# Substitutions in a minibinder against a beta-galactosidase domain

The target was the C-terminal domain of a Mediterraneibacter beta-galactosidase.

Target sequence: MYRHLPTYEKIIRNLVSFCAKILAKHHIHSILNTIPDGIEVTSRTDDEYEYIFIQNFSYRNIDIVLPKKGDIIYGNKNGNIRQYETIVFRKKLF

Starting binder: MSEEEEIEERMLMRFLNLELEDEILKKEGAKPTKTHYYTKSPEGALVALIYYLKNPDFFFFFF

Backbone model:
Amino acid sequence: MYRHLPTYEKIIRNLVSFCAKILAKHHIHSILNTIPDGIEVTSRTDDEYEYIFIQNFSYRNIDIVLPKKGDIIYGNKNGNIRQYETIVFRKKLF
Amino acid sequence: MSEEEEIEERMLMRFLNLELEDEILKKEGAKPTKTHYYTKSPEGALVALIYYLKNPDFFFFFF
Repeated sequence: MYRHLPTYEKIIRNLVSFCAKILAKHHIHSILNTIPDGIEVTSRTDDEYEYIFIQNFSYRNIDIVLPKKGDIIYGNKNGNIRQYETIVFRKKLF
Repeated sequence: MSEEEEIEERMLMRFLNLELEDEILKKEGAKPTKTHYYTKSPEGALVALIYYLKNPDFFFFFF
């Protein structure tokens, strides 16, 4: 994100506001149930490791089953993810 | 807080968390070549689309 241009940041914020208004007006929500609602996952991979980011955007504290293999390199280790919290796992690809 | 404001907050927090991911990887000295983002939320999908426009190595999946 560019941070030296206030107009650019204002444009981004206005776009987010517009999208939020559209979503609120139409009450659009996910219908898939394989991942708990409010949990989002990012996988980032290099040649040695996979980094798995698990984030909670709901108002609920959500319990997840922590991976058996790998290291928690960020966040708490008890598997309870509070609103806006992130837990990061690092695991070897091989 | 109105529904509109709650949605806006969650969408902005998604952008902030994507930046946090970059910071964490930088501290680890990681140089990932592949990113997959998984969301069940239209809010997440819209944020991911916007983020993709700025980051061509980013891939997302909406369920």

All structures and binding outcomes here are computational predictions, and none was measured in an assay.

## The binder's first helix and the target's sheet

The first design combined I24N, K34R and K40R and was predicted to bind far worse. Ile24, in the binder's first helix, had rested against target Phe53 and Tyr74, which the polar Asn24 only grazed. On the binder's first strand and following loop, the arginines gave up packing against target Thr45 and Leu32. Lost hydrophobic contact is a plausible cause, although the substitutions were not separated.

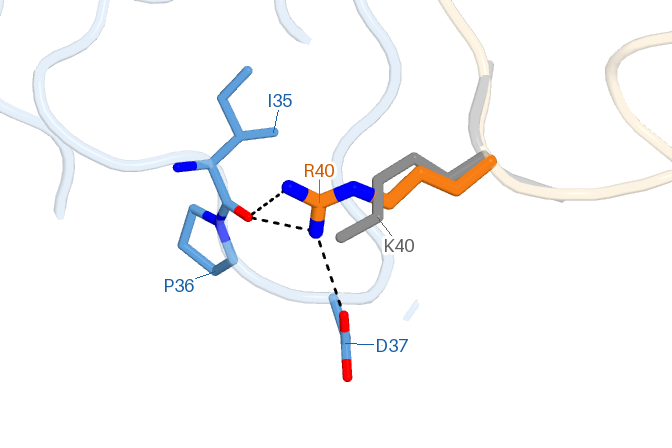
K40R, with the old side chain gray, the new one orange, and target Ile35, Pro36 and Asp37 blue. Only one of the repeated predictions is pictured each time, with dashes for its possible hydrogen bonds; the text follows the consensus of the predictions, so the two can differ.

L46I, in the binder's second helix, left predicted binding about the same. Neither side chain made lasting contact with the target, and the starting sequence remained the working design.

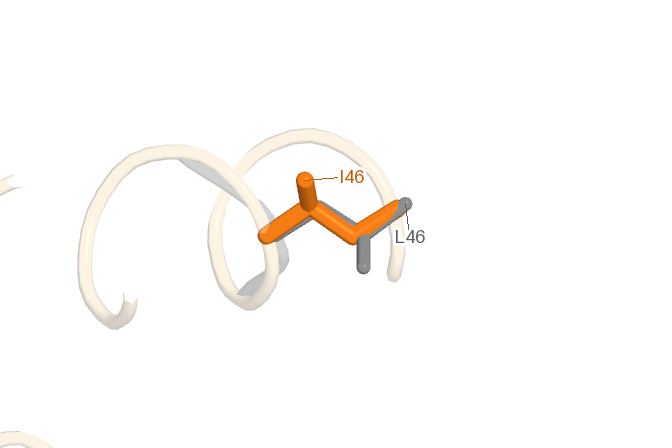
L46I, with no target residue near enough to draw.

E21Q, in the first helix, was predicted to strengthen binding. Glu21 had formed a salt bridge with target Arg44. In a shifted pose, Gln21 hydrogen-bonded to that arginine instead, keeping its contacts with target Thr42 and Phe53 but losing a bond to Gln55. A neutral amide may be easier to bury here than a carboxylate. This became the working design.

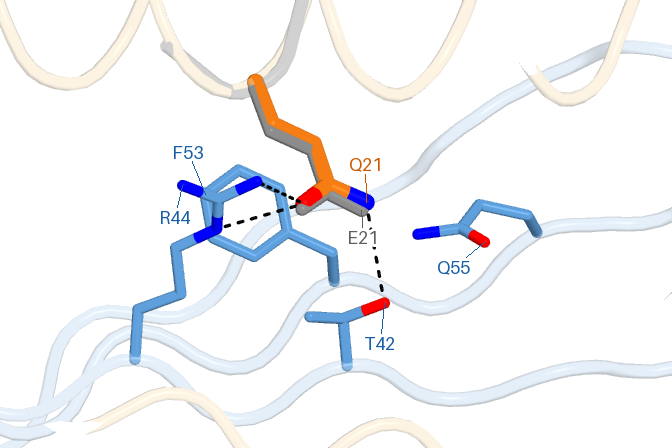
E21Q beside target Thr42, Arg44, Phe53 and Gln55.

With Q21R, F58K and F63I, the modelled interface deteriorated sharply. Arg21 still bonded to target Thr42 but lost Arg44, perhaps through repulsion between like charges. Binder position 58 stayed off the target, while the terminal residue 63 moved from target Leu32 to Ala24 and Lys25.

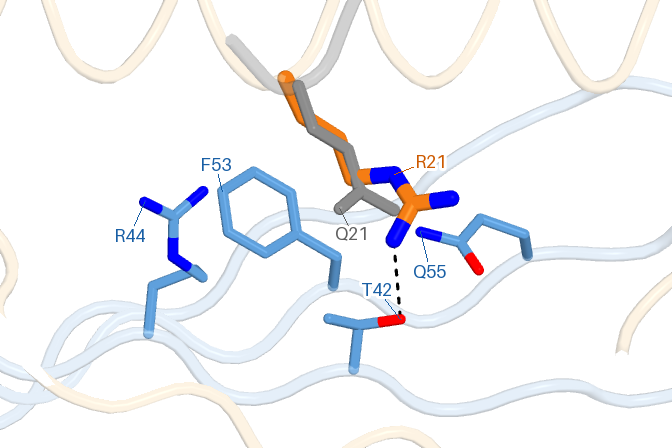
Q21R with target Thr42, Arg44, Phe53 and Gln55.

## The aromatic patch and the paired strands

E28G, A30L and K54N together were expected to reduce affinity greatly. Glu28, at the end of the first helix, had lain against target Tyr51 and Ile73 and paired with Arg90. Glycine lost all of this and may also have loosened the helix. In the binder's loops, Leu30 retained alanine's contact with target Tyr51, and position 54 remained outside the interface.

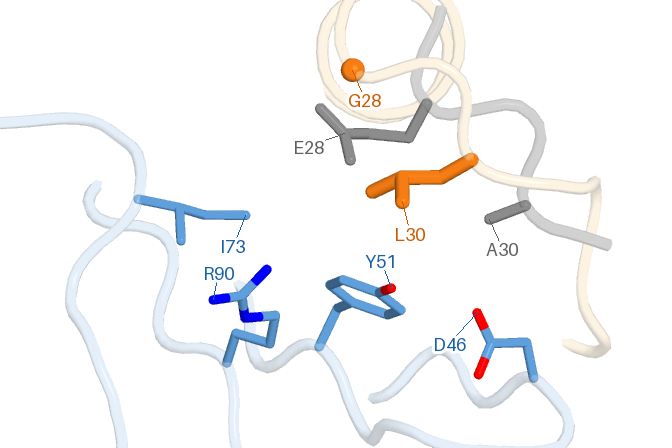
E28G and A30L near target Asp46, Tyr51, Ile73 and Arg90.

A design carrying R14Q, I24W and Y51F was predicted to bind worse. Gln14, in the first helix, lost the salt bridge to target Glu40. The bulky Trp24 left target Tyr74 for Tyr51, Phe53, Ile73 and Val88, and the pose shifted. The binder's own residue 51 lost only a glancing contact. Either the missing charge pair or tryptophan's bulk could have outweighed the new packing.

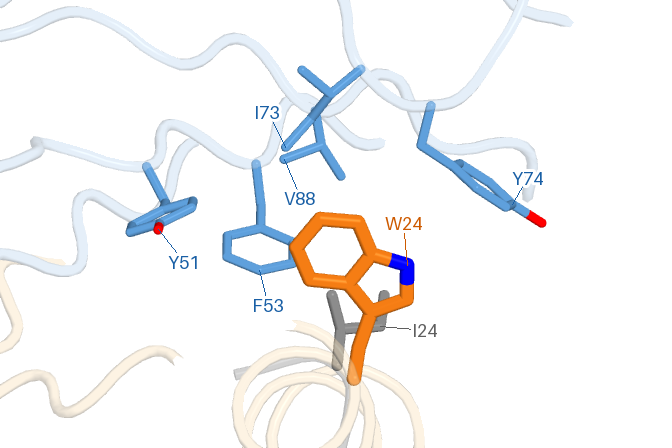
I24W among target Tyr51, Phe53, Ile73, Tyr74 and Val88.

T33I made no appreciable difference to predicted binding. This first-strand residue paired with target Thr45 through its backbone, which isoleucine did too. Added contact with target Asp46 brought no evident benefit.

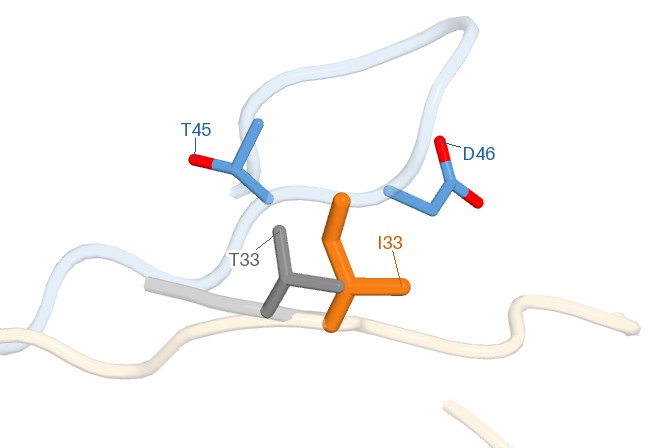
T33I next to target Thr45 and Asp46.

Combining L25Y, T33L and F59W was expected to hurt. Leu25, in the first helix, had nestled among target Arg44, Tyr51 and Phe53. Tyrosine bonded to the backbone of target Asp46 but lost Phe53, suggesting a poorer fit for the larger ring. Leu33 preserved the strand pairing, and position 59 stayed clear of the target.

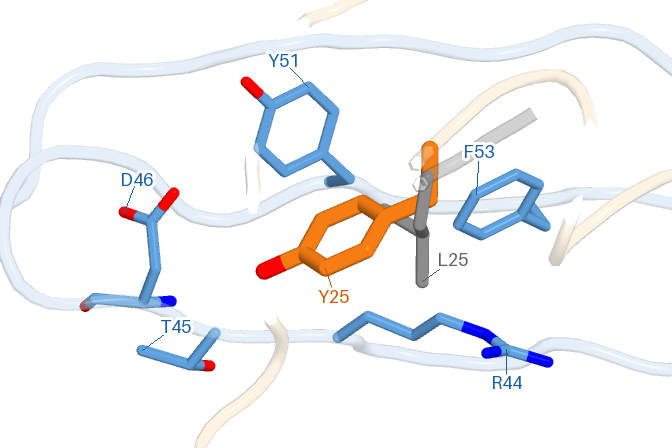
L25Y with target Arg44, Thr45, Asp46, Tyr51 and Phe53.

L18M, E28M and T35N left expected affinity essentially unchanged. Met28 gave up the salt bridge to target Arg90 but still covered Tyr51 and Ile73, so reach may matter more than charge there. Asn35, on the first strand, added a possibly compensating hydrogen bond to target Arg44, while Met18 lost leucine's faint contact with that arginine.

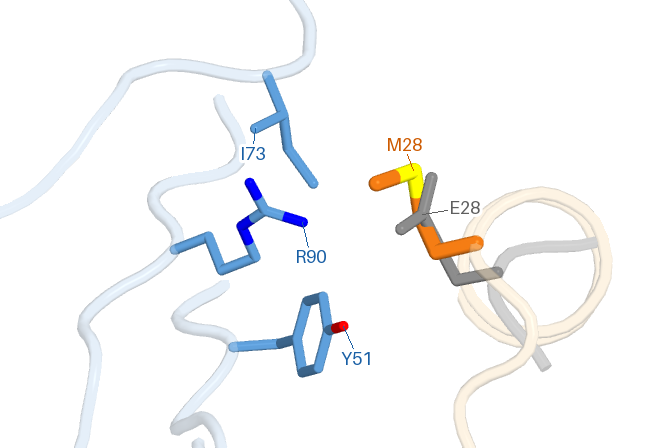
E28M beside target Tyr51, Ile73 and Arg90.

I24F alone was predicted neither to help nor to hurt. Phenylalanine kept target Tyr74 and also reached Phe53, Ile73 and Val88. However, binder Leu20 lost target Tyr74 and binder Glu28 lost target Ile73, so the ring may simply have displaced its neighbours.

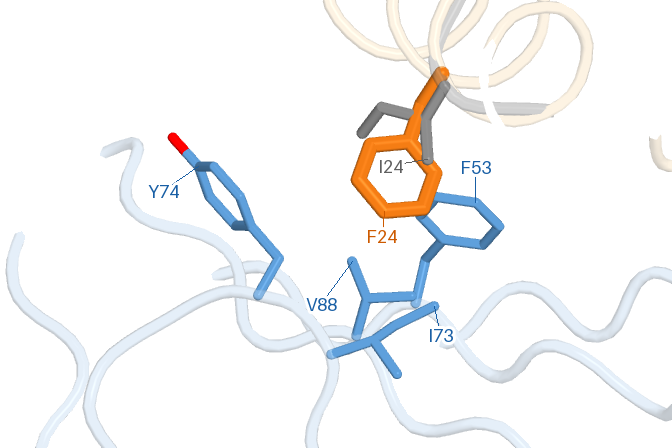
I24F among target Phe53, Ile73, Tyr74 and Val88.

L25Y, E28V and L53D were predicted to weaken binding severely. This time Tyr25 kept leucine's partners, but the short Val28 lost target Ile73 and Arg90 and only brushed Tyr51. Valine is also a poor helix former. Binder loop position 53 made no contact either way, though a new charge could have disturbed the fold. The working design still carried only E21Q.

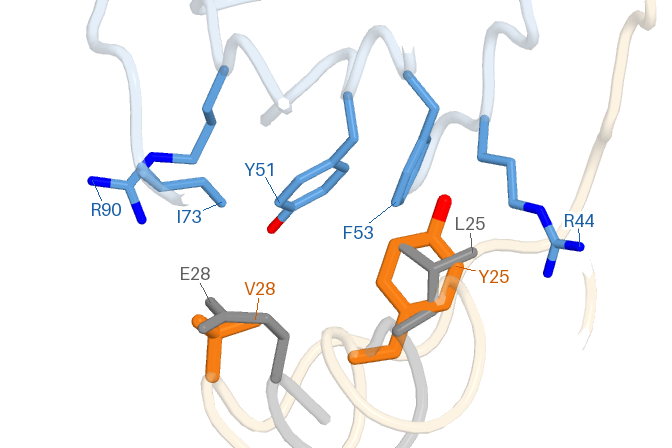
L25Y and E28V with target Arg44, Tyr51, Phe53, Ile73 and Arg90.

## Polar contacts along the helix and strand

With N17K, L46I and F63V, the modelled interface improved. Asn17, in the first helix, had hydrogen-bonded to target Thr86. The longer Lys17 stayed against target Gln55 and Phe57, and reached Tyr84 to bond with its backbone. Val63 touched target Ile35 in place of Leu32, and Ile46 remained off the interface. Lysine's reach is an attractive explanation, but it was not tested alone. All three substitutions entered the working design.

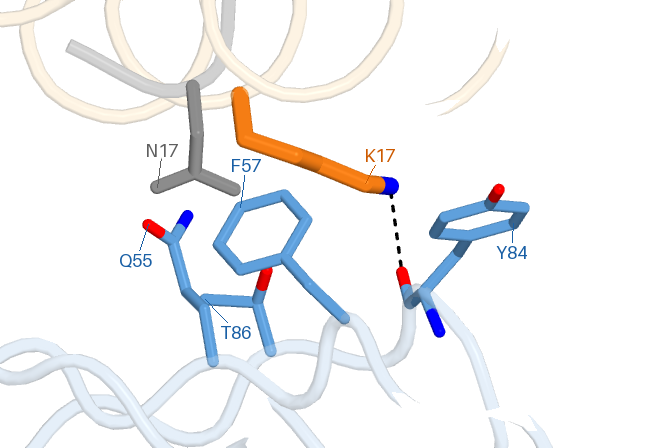
N17K near target Gln55, Phe57, Tyr84 and Thr86.

A design with E6K, E28L and H36L was predicted to bind about as well as this new working design. Leu28 retained target Tyr51 while losing Ile73 and Arg90, again suggesting that the salt bridge was dispensable. Leu36 kept the backbone pairing with target Ser43, and position 6 had no stable partner before or after.

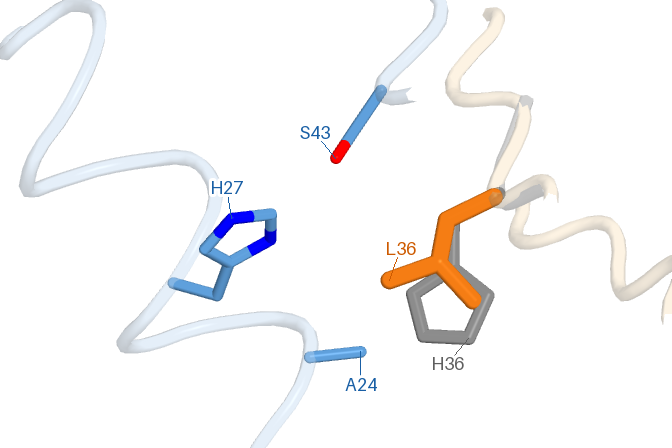
H36L with target Ala24, His27 and Ser43.

D22A was expected to reduce affinity. Asp22, in the first helix, had formed a salt bridge with target Arg44, whereas alanine made no lasting contact. Binder Thr35 also lost its hydrogen bond to that arginine, although Gln21 regained one. As a lone substitution, this gave good reason to think the acid mattered.

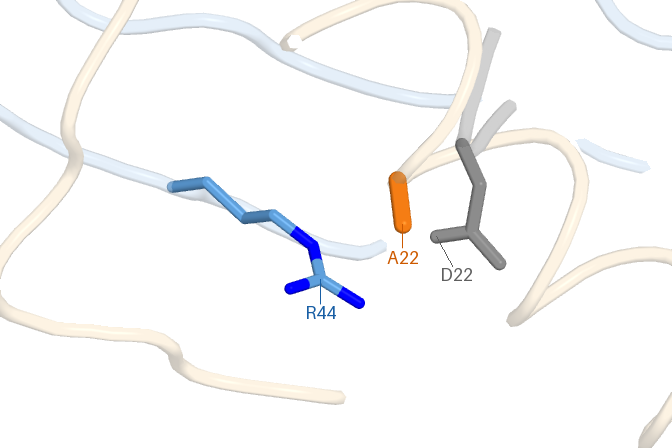
D22A beside target Arg44.

## The helix faces and the strand edge

E6A, E9F and L25P together were predicted to bind far worse. Glu9 had hydrogen-bonded to target Tyr84 and Leu25 had filled the aromatic patch, but the new binder could not be placed reliably, leaving no contacts to compare. Proline, which lacks a backbone amide hydrogen, probably disrupted the first helix.

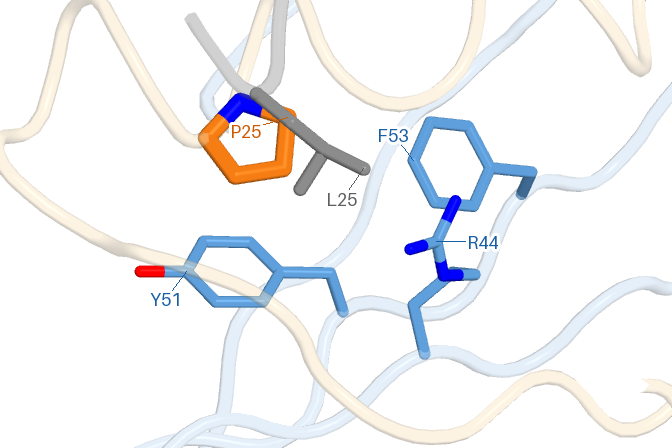
L25P with target Arg44, Tyr51 and Phe53.

Predicted binding held steady with E8K. Neither residue at this early first-helix position engaged the target, which probably explains why reversing the charge was tolerated.

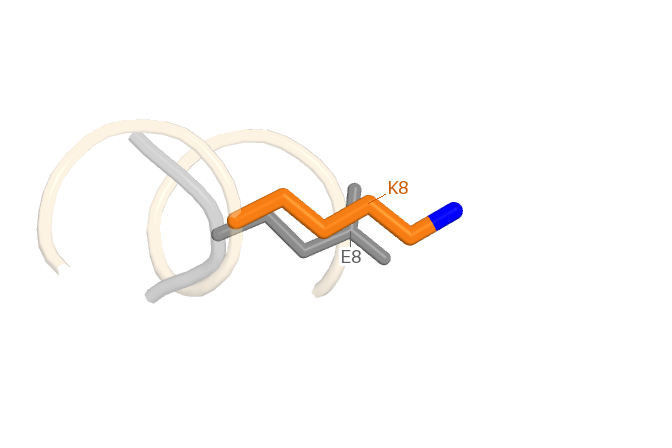
E8K, with no target residue within drawing distance.

The modelled interface deteriorated with L18Q, L20Y and I24F, all in the first helix. Gln18 gained hydrogen bonds to target Thr42 and Arg44, but binder Gln21 lost its bond to that threonine. Tyr20 only skimmed target Tyr74, where leucine had sat closely. Phe24 spread across the patch as it had when neutral on its own, so suspicion falls more on the other two substitutions.

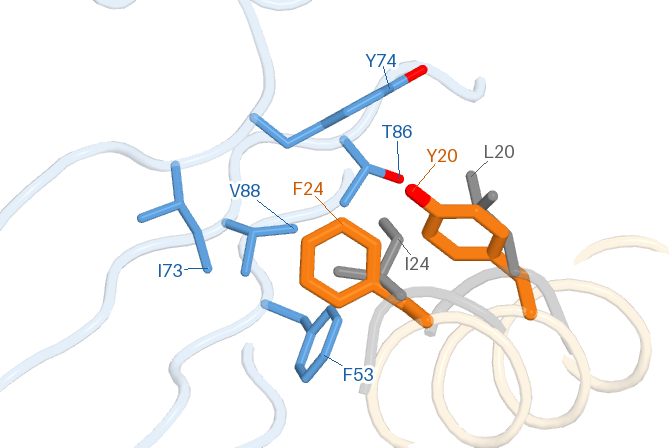
I24F and L20Y near target Phe53, Ile73, Tyr74, Thr86 and Val88.

H36L alone had little effect on expected affinity and was not kept. Its hydrogen bond to target Ser43 ran between backbones and survived the change of side chain.

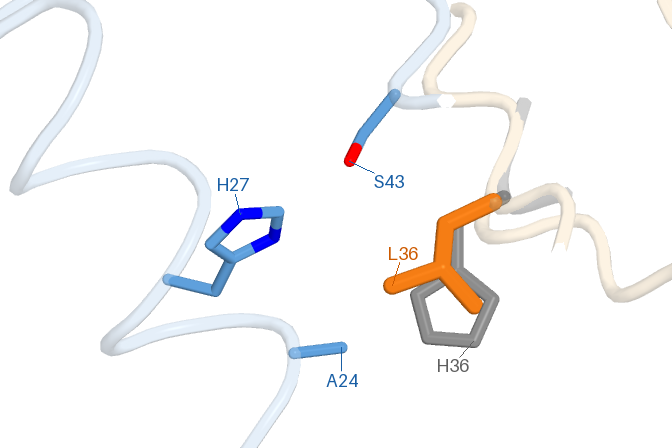
H36L alongside target Ala24, His27 and Ser43.

## The whole interface

The best design carried N17K, E21Q, L46I and F63V. It was predicted to bind far better than the start, with a confidently modelled interface.

Final binder: MSEEEEIEERMLMRFLKLELQDEILKKEGAKPTKTHYYTKSPEGAIVALIYYLKNPDFFFFFV

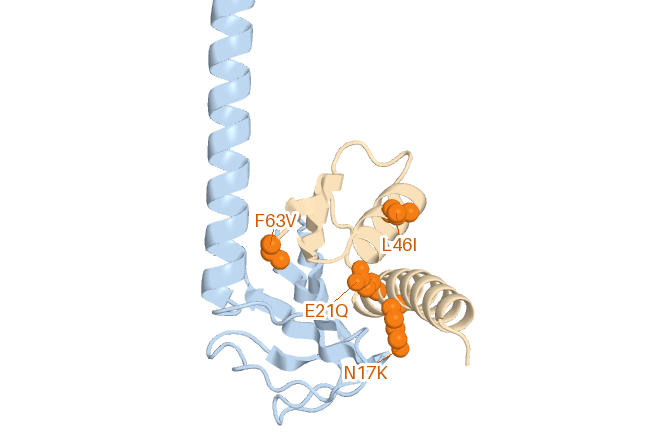
The final complex, with the target pale blue, the binder pale orange and the substituted side chains as orange spheres.

The predictions favor a binder that lays a helix across the target's sheet and pairs a strand with target Val41, Ser43 and Thr45. That pairing relies on the backbone and tolerated new side chains at binder positions 33 and 36. Near target Arg44, the best-supported preferences are a neutral amide at binder position 21 and an acid at 22.

Evidence from combined substitutions also favors Lys17 reaching target Tyr84 and Arg14 pairing with target Glu40. Against target Tyr51, Phe53 and Tyr74, the models prefer leucines at binder positions 20 and 25, isoleucine or phenylalanine at 24, and a side chain at 28 long enough to pack, charged or not. They argue against arginine at 21, asparagine or tryptophan at 24, tyrosine at 20 or 25, glycine or valine at 28, and proline within the helix.